Redesigning a helical minibinder against a phage head-tail adaptor protein

The target is a head-tail adaptor protein from Anaerotruncus, or possibly one domain of it. Proteins of this family help join the head of a tailed bacteriophage to its tail.

Target sequence: MLNVANLVIDPAFAQNISLYRSSGKWDKGKFISNPPEQLTIIGSVQPAGEKDTIMTPQGNQIQAEVAVYSNSVIHTTRAGNDPGLSDEIEWSGARYRVMRVEDWHDFGYYKALCVRKAGGQ

The binder is a small helical protein of 68 residues.

Starting binder sequence: MSRVERALEVMRKRLPNQDPKFLREILELFYKRSPKRFDFLYSIIKNPKASKKRIILAILELPPEVQQ

Here is the predicted structure of the unmutated complex.
């Protein structure tokens, strides 16, 4: 199986991306978060394609706005041993929430489908 | 010269930061799994208006089809 991580981190493709990760704990269905951690990952932010769709919690299918390609793990909302909220990335002065992650780690990368956060936070 | 070798000769110039042996493995995989997808990738590599970023995306966005 071919690993293409070297393409994903190529300077012609990749850039440093600011990523904000919230960890914490679930208490009675409510997430009590630690202060967000700011990380830097190497990857590329691209416009989402026509087939890059997301199912919202309300059951609607929407178009992702950006796709992030990186060799770094990117998280959606998670429970278990390392609980947390979806990662957020900053791009072109806006913050985006990761809604779905395609795990291509056997090929050396992850693809995250993101939507812009409402309210500018 | 094989089709893979012709494509590699061009691709090396387009992605000079990449090891030619690695680029050959990519091209051989595409050619083996789908000659039609190989031809598409090659058409992008040959297009002087296609950016290096566009070439890399073409490789990343084809893995499911090439994997089949």
């Amino acid at each position: 199986m071919l690993n293409v991580a070297n393409l994903v981190i190529d300077p012609a493709f990749a850039q440093n991306i600011s990523l904000y990760r919230s960890s914490g704990k679930w208490d009675k269905g409510k997430f009590i978060s630690n202060p967000p951690e700011q990380l830097t990952i190497i990857g590329s932010v691209q416009p989402a394609g026509e087939k890059d769709t997301i199912m919202t919690p309300q059951g609607n299918q929407i178009q992702a706005e950006v796709a992030v390609y990186s060799n770094s793990v990117i998280h959606t909302t998670r429970a278990g041993n390392d609980p947390g909220l979806s990662d957020e990335i900053e791009w072109s002065g806006a913050r985006y929430r990761v809604m779905r992650v395609e795990d291509w780690h056997d090929f050396g990368y992850y693809k995250a489908l993101c939507v812009r956060k409402a309210g500018g936070q | 010269m094989s089709r893979v070798e012709r494509a590699l000769e061009v691709m090396r110039k387009r992605l000079p930061n990449q090891d030619p042996k690695f680029l050959r493995e990519i091209l051989e995989l595409f050619y083996k799994r789908s000659p039609k997808r190989f031809d598409f990738l090659y058409s992008i590599i040959k297009n002087p208006k296609a950016s290096k970023k566009r070439i890399i995306l073409a490789i990343l966005e084809l893995p499911p089809e090439v994997q089949q």

The site combines the target's first thirteen residues, from Met1 to Phe13, with a neighboring strand surface that presents Gln46, Tyr69, Trp104, Tyr109 and Lys111, with Phe107 close by. Most of it is greasy and aromatic, but Asp10 and Lys111 add opposite charges. The starting binder covers it with helix 2, helix 4 and the loop residue Gln18. In helix 4, Ile56, Leu57 and Leu60 sit among the target's nonpolar side chains, while Glu61 reaches Tyr69 and Lys111. Structures and rankings alike are computed, the rankings from how favorably a structure prediction model judges each variant's interface; nothing has been measured, and whether any design really binds is unknown.

The first design carries p.Ile26Pro in helix 2 with p.Ile56Met and p.Leu60Arg in helix 4. It ranks worse than the starting binder, which stays the best design so far. Leu60 originally packs against Val4, Val8, Phe13, Tyr69 and Tyr109, and its backbone hydrogen-bonds to Tyr109. In the new model the binder sits differently: Arg60 keeps only a backbone hydrogen bond, now to Asn6, and Met56 touches Leu2 instead of Leu7, Asp10 and Phe13. A charged side chain probably fits poorly in the greasy pocket, though three changes at once leave the blame shared.

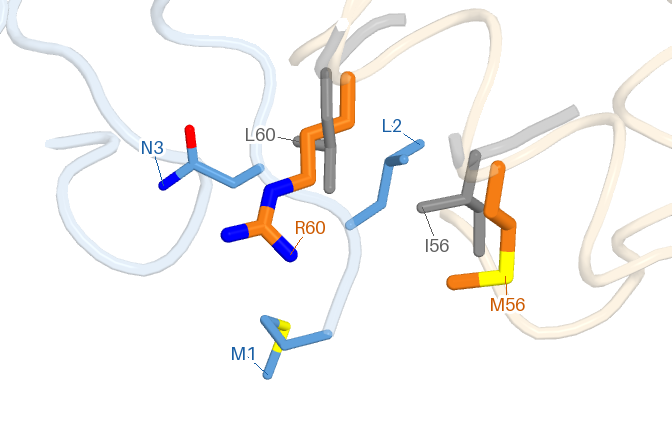
Close-up of p.Leu60Arg and p.Ile56Met near target residues Met1, Leu2 and Asn3, with the old side chains gray, the new ones orange and the target's residues blue; the old binder is laid onto the new pose. The close-ups each come from a single predicted structure, whose polar contacts are dashed; the text goes by what most predictions agree on, which may be fewer bonds.

The next design makes one substitution at the same helix 4 position, p.Leu60Lys. It ranks far worse, and the starting binder is retained. The model no longer settles on a reliable placement for the binder, so there are no new contacts to compare. What is lost is leucine's packing among Val4, Val8, Phe13, Tyr69 and Tyr109. The likely reason is the cost of burying lysine's charge among nonpolar side chains.

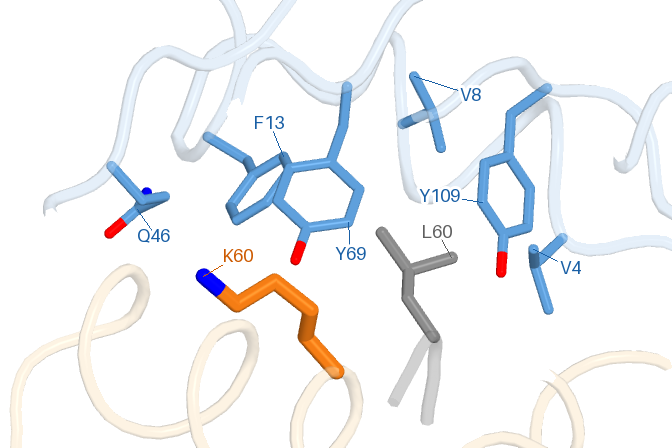
Close-up of p.Leu60Lys with target residues Val4, Val8, Phe13, Gln46, Tyr69 and Tyr109.

In the loop before helix 2, p.Gln18Trp is tried alone. This design ranks worse, and the starting binder is kept. Gln18 hydrogen-bonds to the backbone of the target's Asn6 and to Asp10, while packing on Asn6 and Leu7. Trp18 keeps the packing and the Asp10 bond but gives up the one to the Asn6 backbone. The binder's Lys52 gains a salt bridge with Asp10, yet Phe22 and Ile26 each lose a contact. Tryptophan's bulk may disturb a spot that suits a smaller polar side chain.

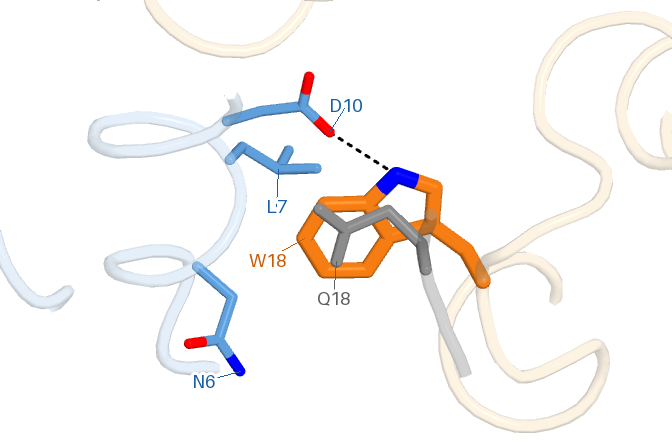
Close-up of p.Gln18Trp with target residues Asn6, Leu7 and Asp10.

Another design combines p.Leu15Phe and p.Asn17Asp in the loop with p.Glu61Leu in helix 4. It ranks worse, so the starting binder remains the reference. Glu61 begins with a hydrogen bond to Tyr69 and a salt bridge to Lys111; Leu61 makes only slight contact with either. Phe15 gains packing on Leu7, but Asp17 holds no steady contact, and Gln18 loses its bond to Asp10. The missing charge pair with Lys111 is a plausible cause, although the loop changes may contribute.

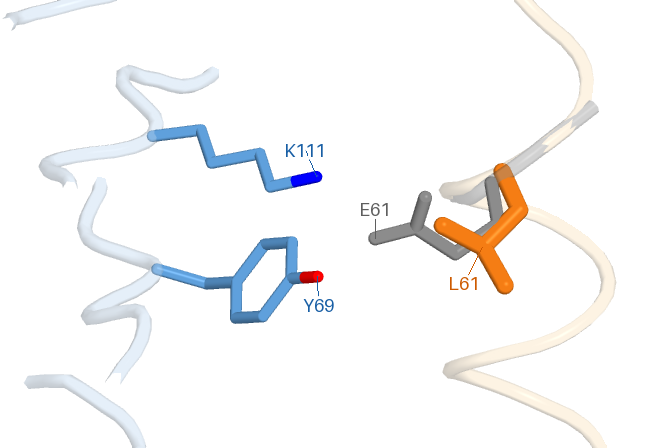
Close-up of p.Glu61Leu with target residues Tyr69 and Lys111.

The following design has p.Glu5Asp in helix 1 and p.Lys53Ser and p.Leu60Val in helix 4. It ranks better and becomes the best design so far. Residue 5 touches nothing on the target before or after. Ser53 still packs on Phe13 and adds a hydrogen bond to Gln46. Val60 gives up Val4, Val8 and Phe13 but retains Tyr69, Tyr109 and the backbone hydrogen bond to Tyr109. Elsewhere, Gln67 now bonds to the backbone of Leu2. Valine, unlike arginine or lysine, keeps position 60 nonpolar, but the contacts don't show which substitution earns the gain.

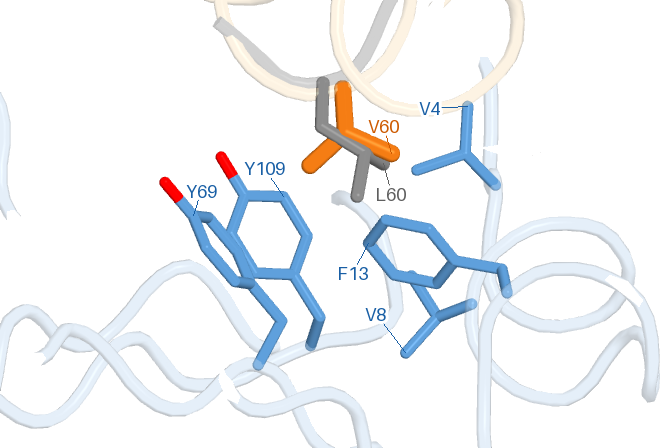
Close-up of p.Leu60Val with target residues Val4, Val8, Phe13, Tyr69 and Tyr109.

Near the end of helix 4, p.Gln67Trp is introduced by itself. The design ranks better and is carried forward. Gln67 had a hydrogen bond to the backbone of Leu2 and packing on Phe107. Trp67 loses the bond but packs on Leu2, Val4 and Phe107 together. Phe22 and Pro64 each drop a contact, with Asn6 and Trp104 respectively. A broad aromatic side chain probably suits this nonpolar patch better than a polar one.

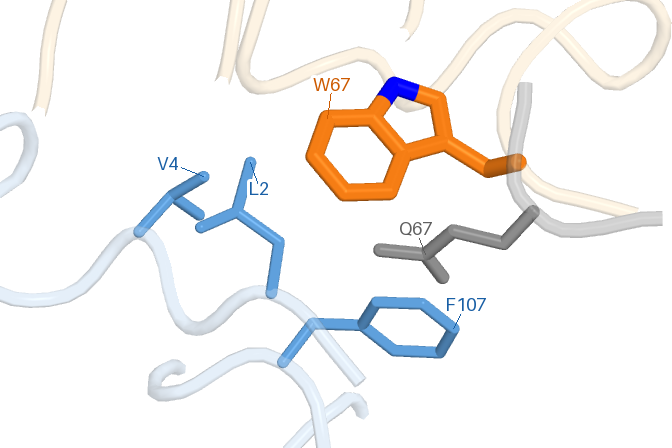
Close-up of p.Gln67Trp with target residues Leu2, Val4 and Phe107.

Next come p.Ile26Tyr in helix 2 and p.Leu57Ile in helix 4. This design ranks far worse, and the version with Trp67 stands. Tyr26 still packs on Leu2 but loses Leu7. Ile57 keeps Phe13 and Gln46 but loses Tyr69, while Asn17 gains a hydrogen bond to Asp10. The differently branched isoleucine may fill the space beside Tyr69 less well, though the tyrosine could matter just as much.

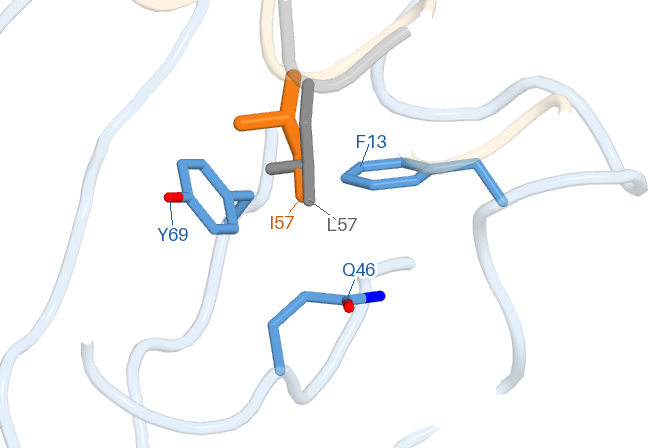
Close-up of p.Leu57Ile with target residues Phe13, Gln46 and Tyr69.

A further design pairs p.Phe22Tyr and p.Glu25Tyr in helix 2 with p.Leu62Ile in helix 4. It ranks worse and is not carried forward. Tyr22 keeps its packing on Leu2 and Leu7 and adds a hydrogen bond to the backbone of Asn3; Tyr25 still packs on Leu2. Leu62, however, had packed on Trp104, Phe107 and Tyr109, and Ile62 has no steady contact there. That lost nonpolar packing may outweigh the new bond, but the three effects cannot be separated.

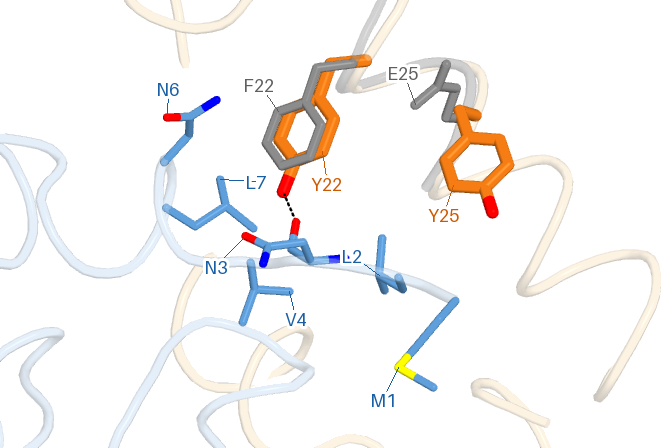
Close-up of p.Phe22Tyr and p.Glu25Tyr with target residues Met1, Leu2, Asn3, Val4, Asn6 and Leu7.

Two substitutions follow, p.Ile26Leu in helix 2 and p.Pro63Tyr in helix 4. The design ranks better and takes over as the best design so far. Leu26 has only light contact with Leu2, Val4 and Leu7, where Ile26 packed on Leu2 and Leu7. Pro63 had no steady contact; Tyr63 packs on Asn3, Val4 and Phe107 and hydrogen-bonds to the backbone of Leu2. Pro64 also gains Trp104 and Phe107, while Trp67 loses Leu2 and Val4. Tyrosine's mix of aromatic surface and polar hydroxyl likely helps, though it was not tested alone.

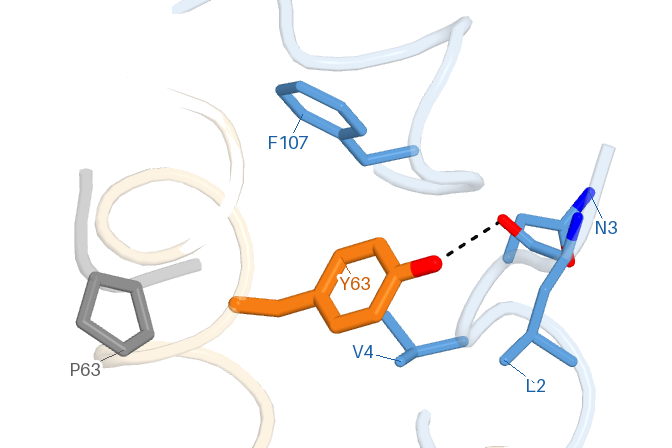
Close-up of p.Pro63Tyr with target residues Leu2, Asn3, Val4 and Phe107; the old binder is laid onto the new pose.

The loop substitution p.Leu15Gln is then joined by p.Lys52Arg and p.Glu61Thr in helix 4. This design ranks far worse, leaving the best design unchanged. No dependable placement emerges from the model, so the new side chains cannot be assigned contacts. Before the change, Leu15 barely reaches Leu7, Lys52 packs on Ala12, and Glu61 binds Tyr69 and Lys111. Threonine has no charge to pair with Lys111, which may contribute, but the combination hides each part's share.

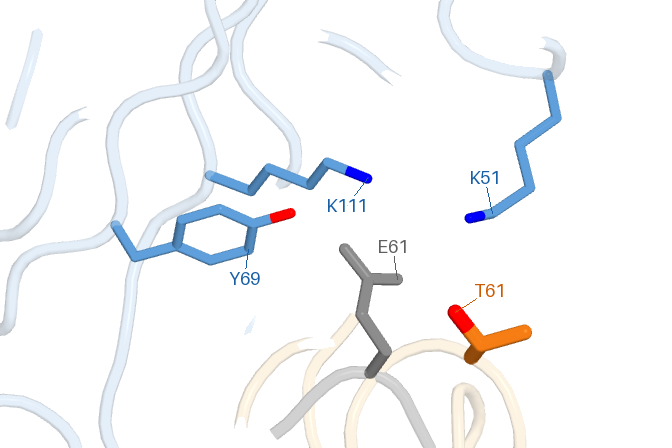
Close-up of p.Glu61Thr with target residues Lys51, Tyr69 and Lys111; the variant is laid onto the earlier design's pose.

Helix 1 receives p.Leu8Phe and p.Met11Leu, alongside p.Ser53Lys in helix 4. The design ranks about the same, and the best design is not replaced. Residues 8 and 11 have no steady target contact in either version. Lys53, like Ser53, packs on Phe13. The unchanged packing fits the level result, and suggests that this position accepts either a small polar side chain or a long charged one.

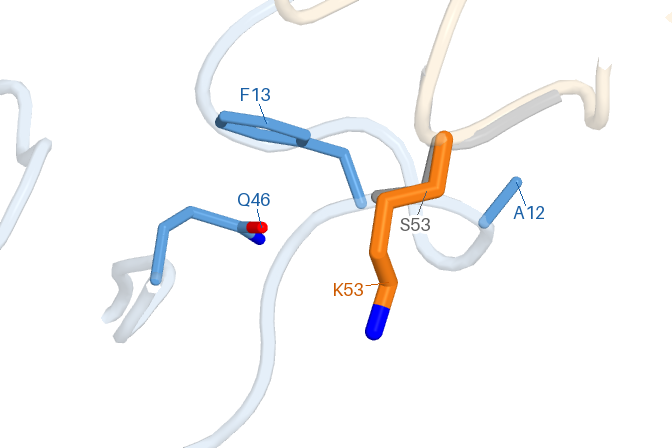
Close-up of p.Ser53Lys with target residues Ala12, Phe13 and Gln46.

The loop substitution p.Asn17Leu is tested on its own. It ranks about the same, so the design with Asn17 is retained. Asn17 hydrogen-bonds to Asp10, whereas Leu17 packs on Pro11. One polar contact is exchanged for one nonpolar contact, and the two may roughly balance.

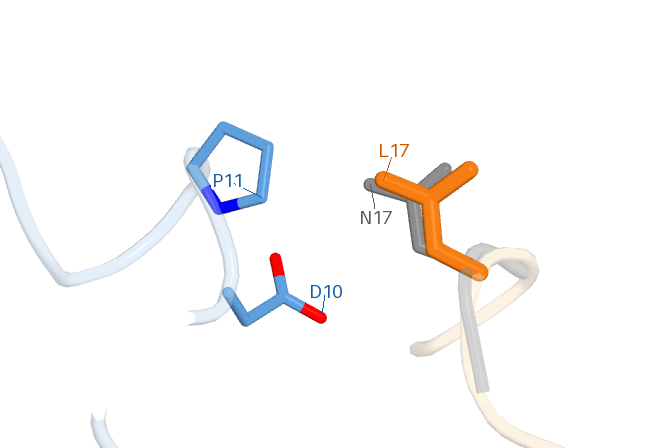
Close-up of p.Asn17Leu with target residues Asp10 and Pro11.

In helix 2, p.Glu25Lys reverses the charge of one side chain. This design ranks worse and is set aside. Both Glu25 and Lys25 pack on Leu2. Around them, Phe22 gains Val4 and Tyr63 gains Leu2, while Val60 loses Val8 and Tyr63 loses Asn3. These mixed changes don't explain the drop.

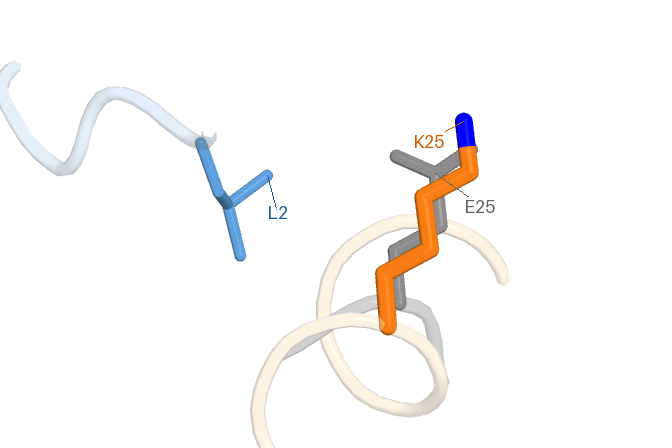
Close-up of p.Glu25Lys with target residue Leu2.

Position 25 changes again in p.Glu25Ala, together with p.Leu15Tyr in the loop. The design ranks far worse, and Glu25 and Leu15 both stay. The model gives no trustworthy placement, so only the earlier contacts can be described: Glu25 packs on Leu2, and Leu15 lightly touches Leu7. Alanine's short side chain offers less to pack with, but the contacts cannot say whether it or the tyrosine is responsible.

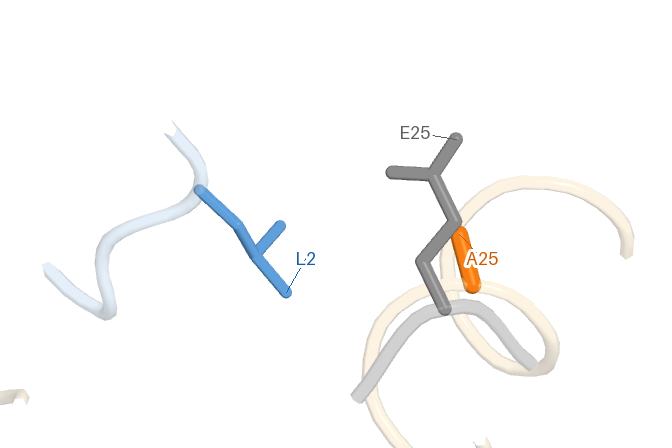
Close-up of p.Glu25Ala with target residue Leu2; the variant is laid onto the earlier design's pose.

Two neighbors in helix 4 change together, p.Ile56Val and p.Leu57Phe. The result ranks far worse, and the best design so far is kept. Val56 still packs on Leu7 and Phe13 but loses Asp10. Phe57 holds Phe13, Gln46 and Tyr69 and adds Ser44. Meanwhile Lys52, Val60 and Tyr63 lose contacts with Ala12, Val8 and Asn3. The larger phenylalanine may crowd the interface and shift its neighbors, despite its own extra contact.

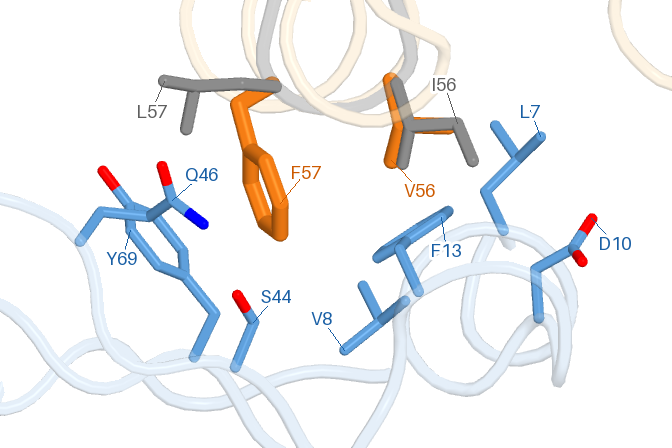
Close-up of p.Leu57Phe and p.Ile56Val with target residues Leu7, Val8, Asp10, Phe13, Ser44, Gln46 and Tyr69.

Helix 4 is also the setting for p.Leu57Pro, p.Val60Met and p.Glu61Asp. This design ranks far worse and is not adopted. Its local contacts look largely intact: Pro57 touches the same residues as Leu57, Met60 adds Val4 and Leu7, and Asp61 preserves both the Tyr69 bond and the Lys111 salt bridge. Contacts alone therefore don't account for the fall. Proline often disrupts a helix, which is a reasonable suspicion here, but not an isolated cause.

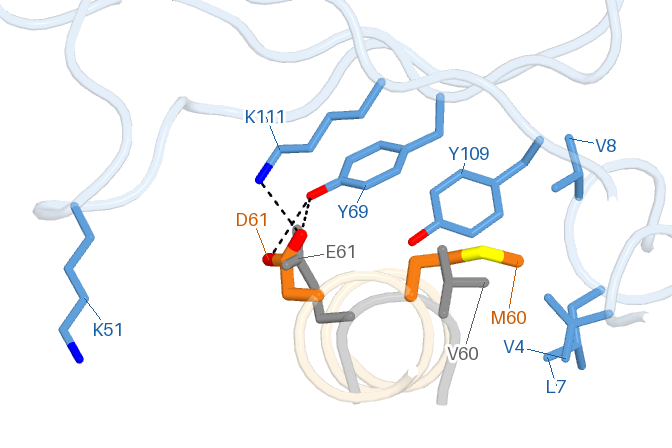
Close-up of p.Val60Met and p.Glu61Asp with target residues Val4, Leu7, Val8, Lys51, Tyr69, Tyr109 and Lys111.

Finally for helix 4, p.Ile56Leu is paired with p.Ile59Ala. The design ranks about the same, and the best design is unchanged. Leu56 keeps Leu7, Asp10 and Phe13 and adds Ala12. Ala59 only grazes Leu7, where Ile59 had packed, and Tyr63 loses Asn3; Phe22, Leu29 and Val60 pick up contacts. The losses and gains may offset one another.

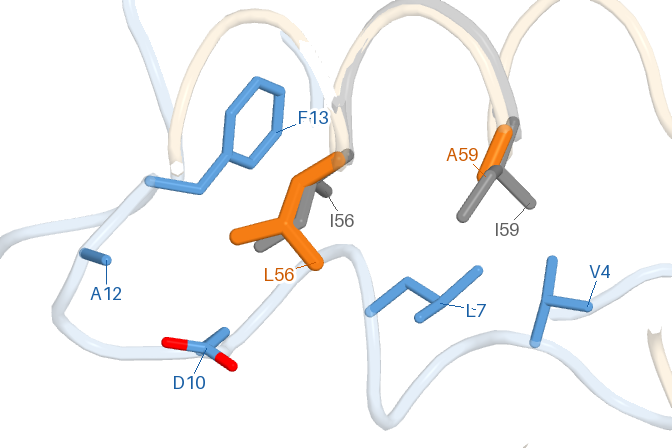
Close-up of p.Ile56Leu and p.Ile59Ala with target residues Val4, Leu7, Asp10, Ala12 and Phe13.

The overall best is the design that gained p.Ile26Leu and p.Pro63Tyr, on top of p.Glu5Asp, p.Lys53Ser, p.Leu60Val and p.Gln67Trp. It ranks far better than the starting binder, and its interface is modelled with confidence.

Best binder sequence: MSRVDRALEVMRKRLPNQDPKFLRELLELFYKRSPKRFDFLYSIIKNPKASKSRIILAIVELYPEVWQ

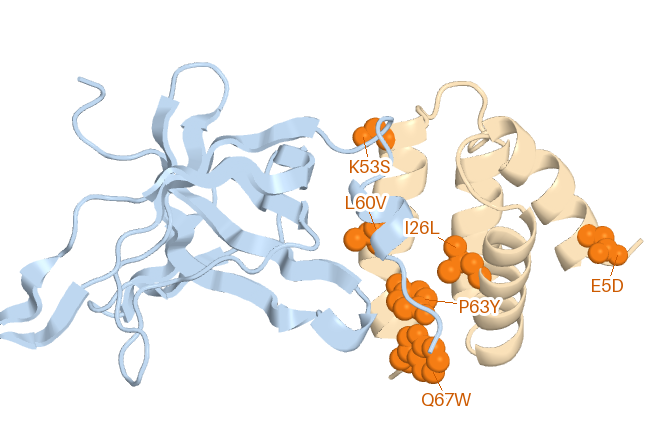
The whole final complex, with the target in pale blue, the binder in pale orange and the side chains that differ from the start as orange spheres.

What the predictions favor is a helix 4 that stays nonpolar where it meets the target's greasy surface. Position 60 wants an uncharged, nonpolar side chain such as valine or leucine: lysine alone ranks far worse, and arginine appears in a worse design. Methionine there remains unresolved. Leucine is the safest choice at 57, since isoleucine, phenylalanine and proline all appear in far worse designs, though never alone. Position 56 seems to accept isoleucine or leucine. Toward the helix end, Trp67 has the clearest support, and Tyr63 is promising for reaching Leu2, Asn3, Val4 and Phe107.

Polar contacts matter at the edges. Glu61 is worth keeping for Tyr69 and Lys111, because the designs with leucine or threonine there rank lower, though each carries other changes. Gln18 is favored over tryptophan near Asn6 and Asp10. Glu25 is better kept than turned into lysine, for reasons the contacts leave open. Positions 17 and 53 look more forgiving. The main things to avoid are a positive charge at position 60 and, more tentatively, proline within the contacting helices.